Student: The target is the PspA-associated domain-containing protein from Candidatus Nitrosocosmicus franklandus: MNNEIEREFKTVRILGGGQFKIDLDTVKEINQIDNEMVSLLQNNENNETVKKEFDEKIRKIYDKINEKGIKIEFKEITASDIIIPGLDIDLKKARELFKGEGIIDDLY

The starting binder is a nanobody, numbered sequentially: EVQLVESGGGLVQAGESLRLSCAASGSISTALLAGWYRQPPGKQREGVAAIYFGDEIEYAESVKGRFAISKANAKNTVYLQMNSLRPEDTAVYYCKVQIKSRNYWGQGTQVTVSS

Modelled complex:
Amino acid sequence: MNNEIEREFKTVRILGGGQFKIDLDTVKEINQIDNEMVSLLQNNENNETVKKEFDEKIRKIYDKINEKGIKIEFKEITASDIIIPGLDIDLKKARELFKGEGIIDDLY
Amino acid sequence: EVQLVESGGGLVQAGESLRLSCAASGSISTALLAGWYRQPPGKQREGVAAIYFGDEIEYAESVKGRFAISKANAKNTVYLQMNSLRPEDTAVYYCKVQIKSRNYWGQGTQVTVSS
């Protein structure tokens, strides 16, 4: 008889958009999009098409967090496991942040 | 890997000021968060001040108007100016830097405020 698996949550902050508690399945979904953004930015020059695709993917992360997350009322600074950059990030800064494993470690 | 070393702590009297420094062994220009946390005696660690990527700054309500956080990217250093110190500010102060999903913490520096 298998024991009940203990649920684990991560705290995620969206810069300019609040702080949320999300489950590990949602972390995995967001990480898949994060990896797509890494791939997008590795192969392309700065241009409007790349920026548009980047914005669409980061909006998907936002949408997933808002759909699946529990918003945390914030009156004090709390540690966050994951921080998501704001939508107004330019491609030059985005390439620096989304290098390698992106903004979420792939480690388990 | 980034190492963080805090300095500037000490024993002061209520109403006095201290400036904490946190020297990082690597670049903090792309840090998603650079901030200060504190652990008062017998209590849990709590956030004090943070600078987020894009320069948004947050303060704990208990320190607003008295503490000021700043960052010098050229020196890979985060500062906390603490003015009008009170006995309840007594704590070990920790620097934290978050680069991507990796969190780096300093060893802490003791601040003791006597009445």
């Amino acid at each position: 008889m298998n024991n009940e698996i203990e649920r684990e949550f991560k705290t995620v902050r969206i810069l300019g958009g609040g702080q949320f508690k999300i489950d590990l399945d949602t972390v995995k979904e967001i990480n898949q999009i994060d990896n797509e953004m890494v791939s997008l930015l590795q192969n392309n020059e700065n241009n409007e098409t790349v920026k548009k695709e980047f914005d669409e993917k980061i909006r998907k992360i936002y949408d997933k967090i808002n759909e699946k997350g529990i918003k945390i009322e914030f009156k004090e600074i709390t540690a966050s496991d994951i921080i998501i950059p704001g939508l107004d990030i330019d491609l030059k800064k985005a390439r620096e942040l989304f290098k390698g494993e992106g903004i979420i470690d792939d480690l388990y | 890997e980034v190492q963080l070393v805090e300095s500037g702590g000490g024993l002061v009297q209520a109403g006095e000021s201290l400036r904490l420094s946190c020297a990082a062994s690597g670049s903090i220009s792309t840090a998603l968060l650079a901030g200060w946390y504190r652990q008062p005696p017998g209590k849990q660690r709590e956030g004090v001040a943070a600078i987020y990527f894009g320069d948004e700054i947050e303060y704990a309500e208990s320190v607003k108007g008295r503490f000021a956080i700043s960052k010098a990217n050229a020196k890979n250093t985060v500062y906390l100016q603490m003015n009008s110190l009170r006995p309840e500010d007594t704590a070990v102060y920790y620097c934290k830097v978050q680069i991507k999903s990796r969190n780096y913490w300093g060893q802490g520096t003791q601040v003791t405020v006597s009445s």

Tutor: Every structure and binding outcome here is computed, and none is measured.

Student: Say the binder takes Phe53 to Tyr, Tyr59 to Arg and Ser101 to Arg. Phe53 rests on target Ile89, Lys93 and Leu97, Tyr59 grazes Ile77, and Ser101 touches Ile104 and hydrogen-bonds to Asp105. Gain, loss, or no real change?

Tutor: No real change is predicted, so the start remains our reference, the best design so far. Arg101 forms a salt bridge with target Asp106, but the Asp105 hydrogen bonds go and Tyr53 keeps only Leu97. Gains and losses may cancel.

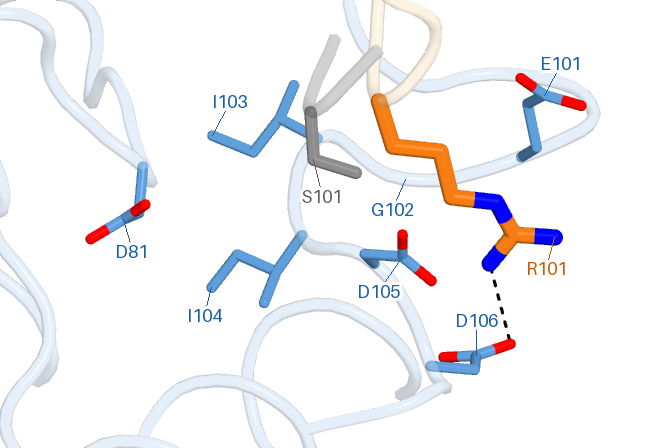
Ser101 to Arg, with the old side chain gray, the new one orange, and target residues including Asp105 and Asp106 blue. In every panel, a dashed line is a polar contact in that particular model; some don't hold up in repeat predictions, and the text doesn't count them.

Student: Does binding survive Thr30 to Val, Gln98 to Phe and Asn103 to Asp intact? Thr30 touches target Glu96, Gln98 meets Ile83 and hydrogen-bonds to Asp81's backbone, and Asn103 brushes Ser80.

Tutor: Yes, it is predicted to stay about level, and the reference stands. Val30 adds target Leu97, Phe98 keeps Ile83 without the hydrogen bond, and Asp103 has no lasting partner. Extra nonpolar contact may offset the lost bond.

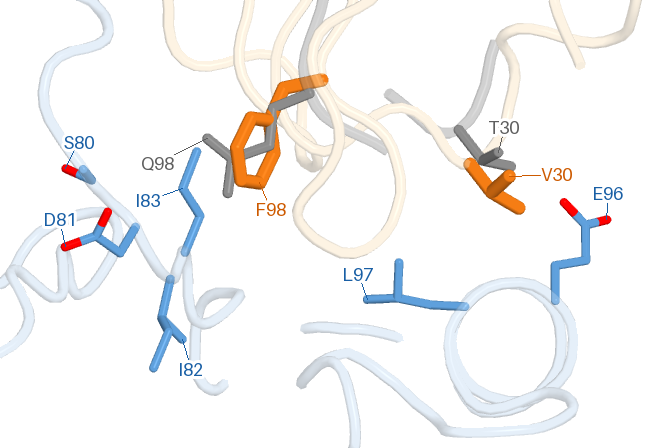
Gln98 to Phe and Thr30 to Val, with target Asp81, Ile83, Glu96 and Leu97.

Student: What would you expect from Leu33 to Met, Gln98 to Phe and Lys100 to Arg? Leu33, like Gln98, touches target Ile83, and Lys100 hydrogen-bonds to the backbone of target Lys99.

Tutor: Expect stronger binding, probably, and this design becomes the reference. Met33 keeps target Ile83, Phe98 covers Ile82 and Ile83, and Arg100 lies along Leu97 and Lys99 while bonding to Glu96's backbone. Arginine's reach may help, though no edit is isolated.

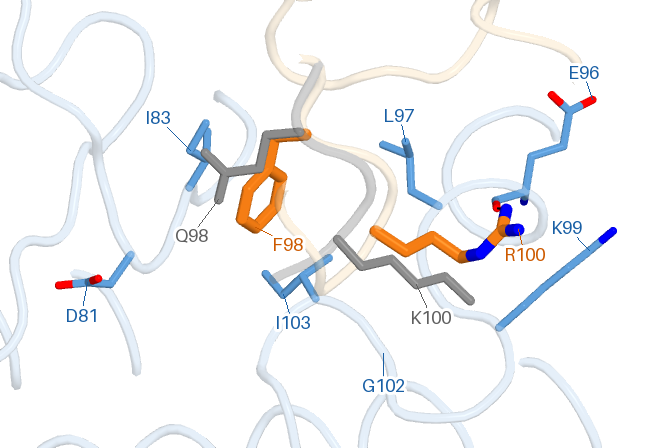
Lys100 to Arg and Gln98 to Phe, with target Ile83, Glu96, Leu97 and Lys99.

Student: In the binder's CDR1 loop, Leu32 sits against target Ile83, Pro85 and Leu97. With Leu32 to Phe, is it gain, loss, or no real change?

Tutor: A large predicted loss, with no reliable bound arrangement. The ring may be the wrong shape for that hydrophobic patch.

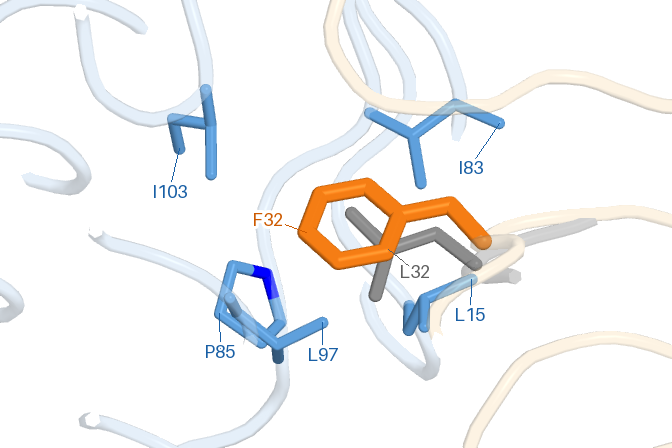
Leu32 to Phe, with target Ile83, Pro85 and Leu97.

Student: Glu58, in CDR2, forms a salt bridge with target Arg13 and touches Ile77. Does binding survive Glu58 to Trp?

Tutor: No, predicted binding weakens sharply, and the binder cannot be placed with confidence. Losing the charge pair while adding so much bulk is a plausible cause.

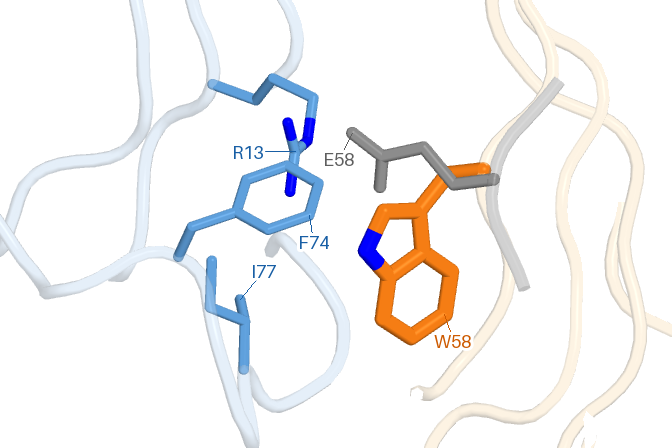
Glu58 to Trp, with target Arg13, Phe74 and Ile77.

Student: Arg102, in CDR3, pairs with the target's acidic Glu101 and Asp105. What would you expect from Arg102 to Asn?

Tutor: Expect roughly unchanged binding, so the reference stays. Asn102 makes no consistent contact, which suggests those salt bridges add little, perhaps because water competes for them.

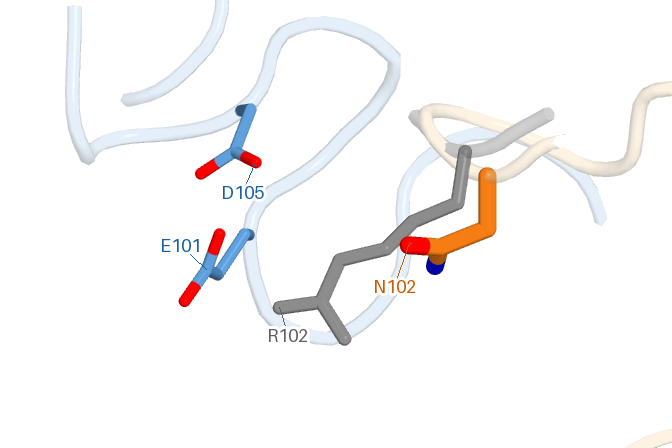
Arg102 to Asn, with target Glu101 and Asp105.

Student: Say we combine Thr30 to Ser, Phe98 to Leu and Asn103 to Asp. In the reference, Thr30 meets target Glu96, Phe98 meets Ile82 and Ile83, and Asn103 bonds to Ser80's backbone. Gain, loss, or neither?

Tutor: No real change in predicted binding, and the edits are not kept. Ser30 retains target Glu96 and Leu98 retains Ile83, while Asp103 loses the bond. These positions seem fairly tolerant.

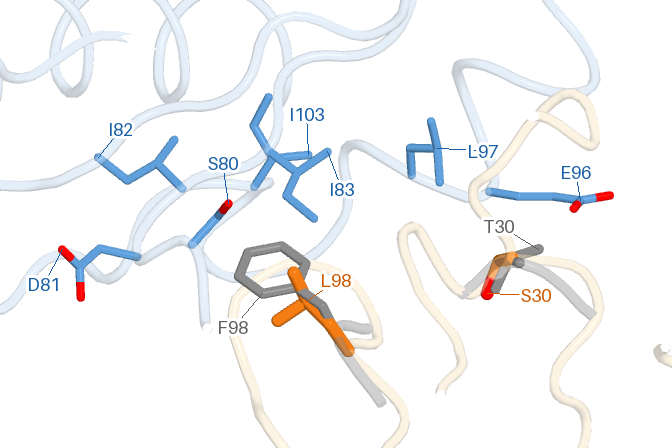
Phe98 to Leu and Thr30 to Ser, with target Ile82, Ile83 and Glu96.

Student: Tyr52, in CDR2, lies against target Arg13 and Leu15 and hydrogen-bonds to that arginine. Does binding survive Tyr52 to Gln?

Tutor: No, it is predicted to weaken greatly, and no trustworthy complex emerges. Glutamine can hydrogen-bond, but probably cannot replace the broad ring.

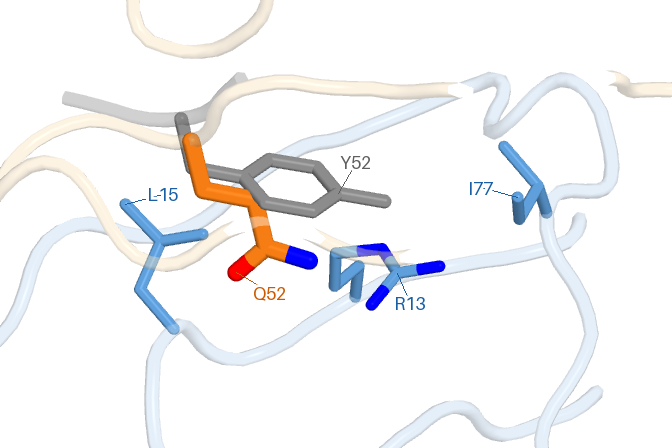
Tyr52 to Gln, with target Arg13, Leu15 and Ile77.

Student: What would you expect from Glu58 to Val, given the glutamate's contacts with target Arg13 and Ile77?

Tutor: Expect weaker binding, likely. Val58 still touches target Ile77 but cannot form the salt bridge, which points to the charge mattering. The drop is milder than with tryptophan, perhaps because valine is easier to accommodate.

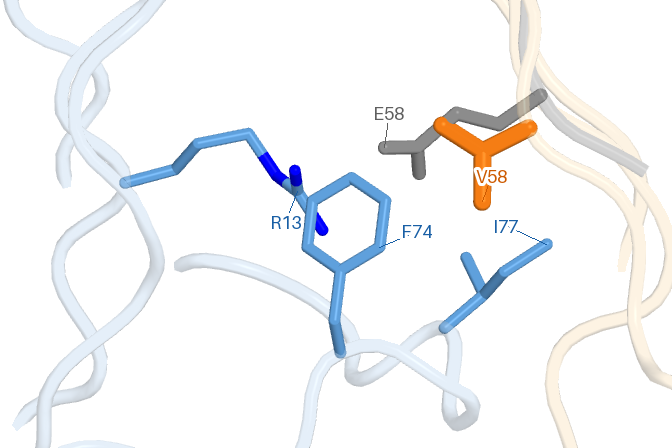
Glu58 to Val, with target Arg13, Phe74 and Ile77.

Student: Say we make Thr30 to Val alone, where CDR1 touches target Glu96. Gain, loss, or no real change?

Tutor: A predicted gain, and Val30 joins the reference. It still touches target Glu96, while binder Phe98 picks up Asp81. Trading a hydroxyl for a methyl may suit the edge of the hydrophobic patch, but the contacts explain little.

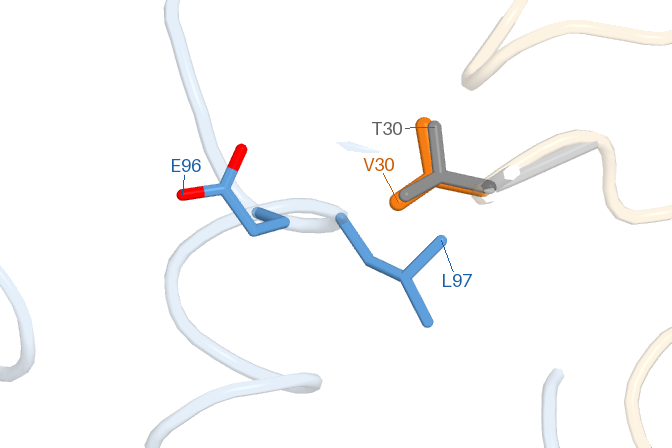
Thr30 to Val, with target Glu96 and Leu97.

Student: Does binding survive Leu32 to Ile, Glu58 to Lys and Arg100 to Thr? Leu32 touches target Ile83 and Leu97, Glu58 pairs with Arg13, and Arg100 meets Glu96, Leu97 and Lys99.

Tutor: No, modelled binding falls steeply, leaving the binder's placement uncertain. Lysine would put a positive charge near target Arg13, though any of these edits could contribute.

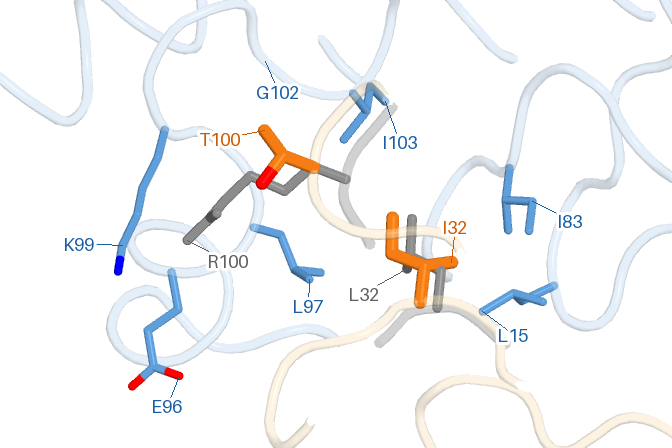
Leu32 to Ile and Arg100 to Thr, with target Ile83, Glu96, Leu97 and Lys99.

Student: What would you expect from Leu32 to Ile alone, at that same contact with target Ile83 and Leu97?

Tutor: Expect much weaker binding. Ile32 touches target Leu15, Ile83 and Pro85 but loses Leu97. Isoleucine is leucine's size and branches closer to the backbone, so shape seems to matter here as well as hydrophobicity.

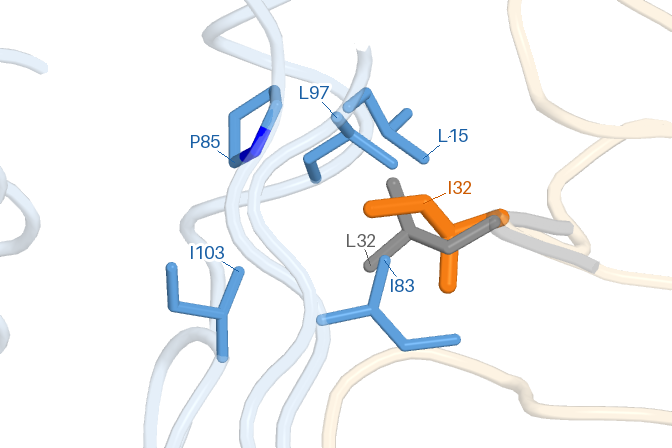
Leu32 to Ile, with target Leu15, Ile83, Pro85 and Leu97.

Student: Say we make Tyr52 to His, Glu58 to Leu and Arg100 to Ser. Tyr52 and Glu58 both hold target Arg13, and Arg100 bonds to Glu96's backbone. Gain, loss, or no real change?

Tutor: A large computed loss. His52 keeps target Leu15 and Leu58 keeps Ile77, but neither holds Arg13, and Ser100 only skims the surface. Releasing Arg13 probably hurts, though that cannot be separated from shortening Arg100.

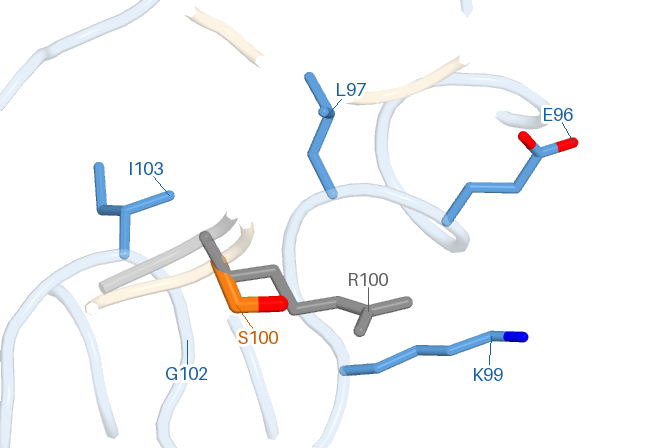
Arg100 to Ser, with target Glu96, Leu97 and Lys99.

Student: Phe98, in CDR3, now rests on target Asp81, Ile82 and Ile83. Does binding survive Phe98 to Arg?

Tutor: Yes, and it is predicted to improve, making this the reference. Arg98 hydrogen-bonds to the backbones of target Ser80 and Asp81. Binder Leu32 also gains target Ile103, and binder Ser101 gains a backbone bond with Gly102. These additions apparently outweigh the ring's packing.

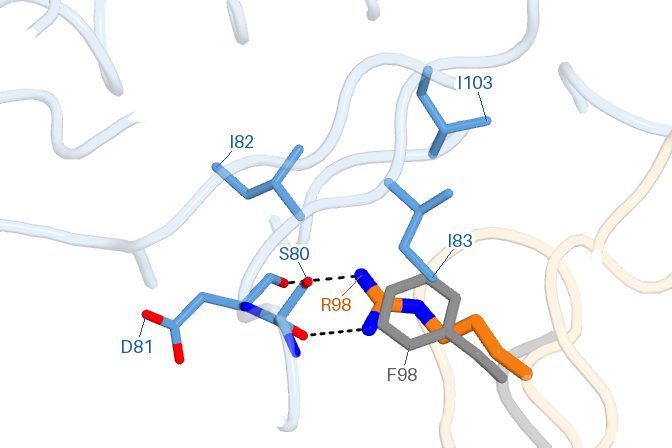
Phe98 to Arg, with target Ser80, Asp81, Ile82 and Ile83.

Student: What would you expect from Leu32 to Tyr, Tyr52 to Met and Arg100 to Trp? Leu32 contacts target Ile83, Pro85, Leu97 and Ile103, Tyr52 contacts Arg13 and Leu15, and Arg100 contacts Glu96, Leu97 and Lys99.

Tutor: Expect far weaker binding, with no dependable complex to inspect. The sensitivity already seen at binder positions 32 and 52 could account for it, so tryptophan's effect is unknown.

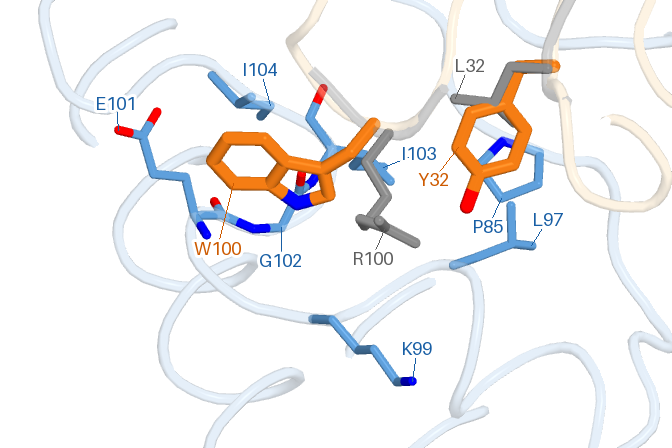
Arg100 to Trp and Leu32 to Tyr, laid onto the reference's pose, with target Pro85, Leu97, Lys99 and Ile103.

Student: Say we make only Tyr52 to Ile, replacing the ring beside target Arg13 and Leu15. Gain, loss, or no real change?

Tutor: A large predicted loss, again without a convincing placement. Neither polar glutamine nor nonpolar isoleucine substitutes, suggesting that this site suits tyrosine's combination of ring and hydroxyl.

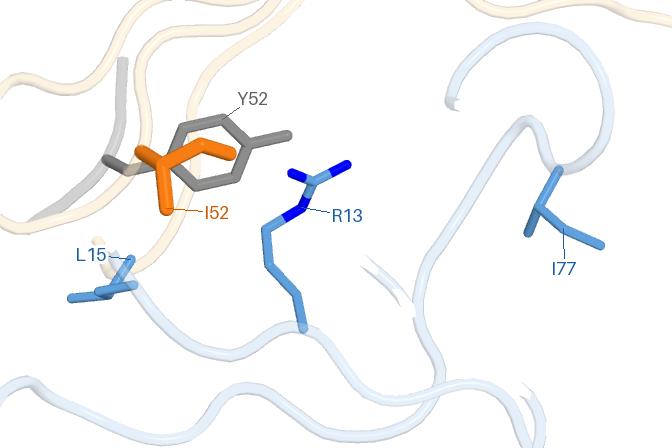
Tyr52 to Ile, with target Arg13, Leu15 and Ile77.

Student: Does binding survive Ala50 to Ser, Phe53 to Leu and Arg98 to Phe? In CDR2, Ala50 grazes target Ile77 and Phe53 rests on Lys93 and Leu97, while Arg98 bonds to the target backbone at Ser80 and Asp81.

Tutor: Yes, and predicted binding improves, so all three enter the reference. Ser50 grazes target Ile77, Leu53 only brushes Leu15, Ile89 and Leu97, and Phe98 trades the hydrogen bonds for contact with Asp81 and Ile83. The contacts do not explain the gain. Since arginine beats phenylalanine as a lone edit, the CDR2 edits or the combination may be responsible.

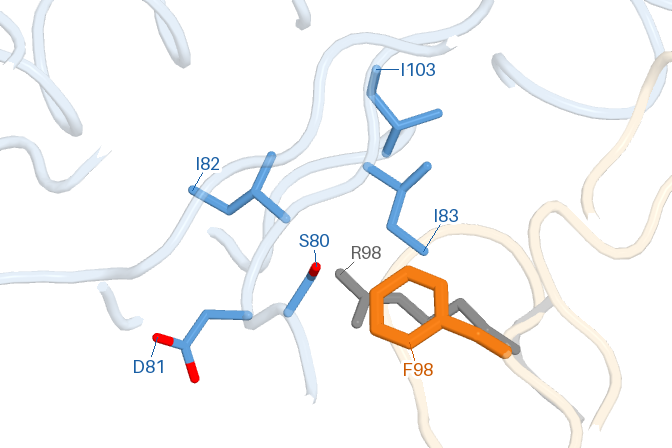
Arg98 to Phe, with target Ser80, Asp81 and Ile83.

Student: Which design is best overall?

Tutor: That one, which has a confidently modelled interface and is predicted to bind far better than the start. It carries Thr30 to Val, Leu33 to Met, Ala50 to Ser, Phe53 to Leu, Gln98 to Phe and Lys100 to Arg: EVQLVESGGGLVQAGESLRLSCAASGSISVALMAGWYRQPPGKQREGVASIYLGDEIEYAESVKGRFAISKANAKNTVYLQMNSLRPEDTAVYYCKVFIRSRNYWGQGTQVTVSS

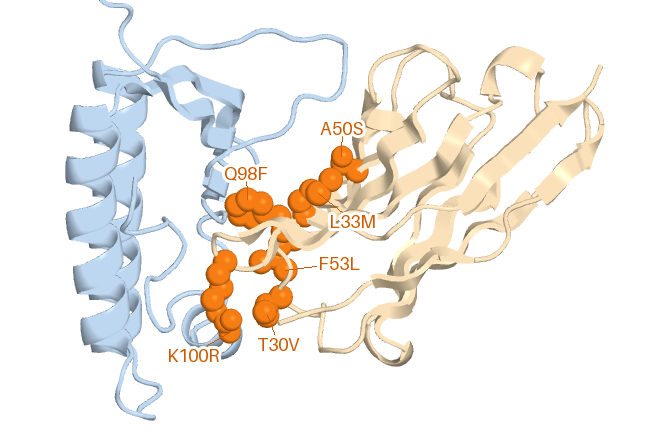
The final complex, with the target pale blue, the binder pale orange, and side chains that differ from the start as orange spheres.

Student: What does this target want from a binder?

Tutor: The predictions favor two anchors: binder Leu32 in the hydrophobic patch of target Ile83, Pro85 and Leu97, and binder Tyr52 and Glu58 offering target Arg13 a ring, a hydrogen bond and a negative charge.

Around these, they favor a small nonpolar valine at binder position 30. Arg100 reaches target Glu96's backbone and Ser101 lies along target Ile103 to Asp105, though neither is assessed alone. Binder position 98 accepts either nonpolar packing or arginine's hydrogen bonds, and Arg102's salt bridges appear dispensable.

The predictions argue against enlarging or rebranching Leu32, replacing Tyr52, or removing Glu58's charge.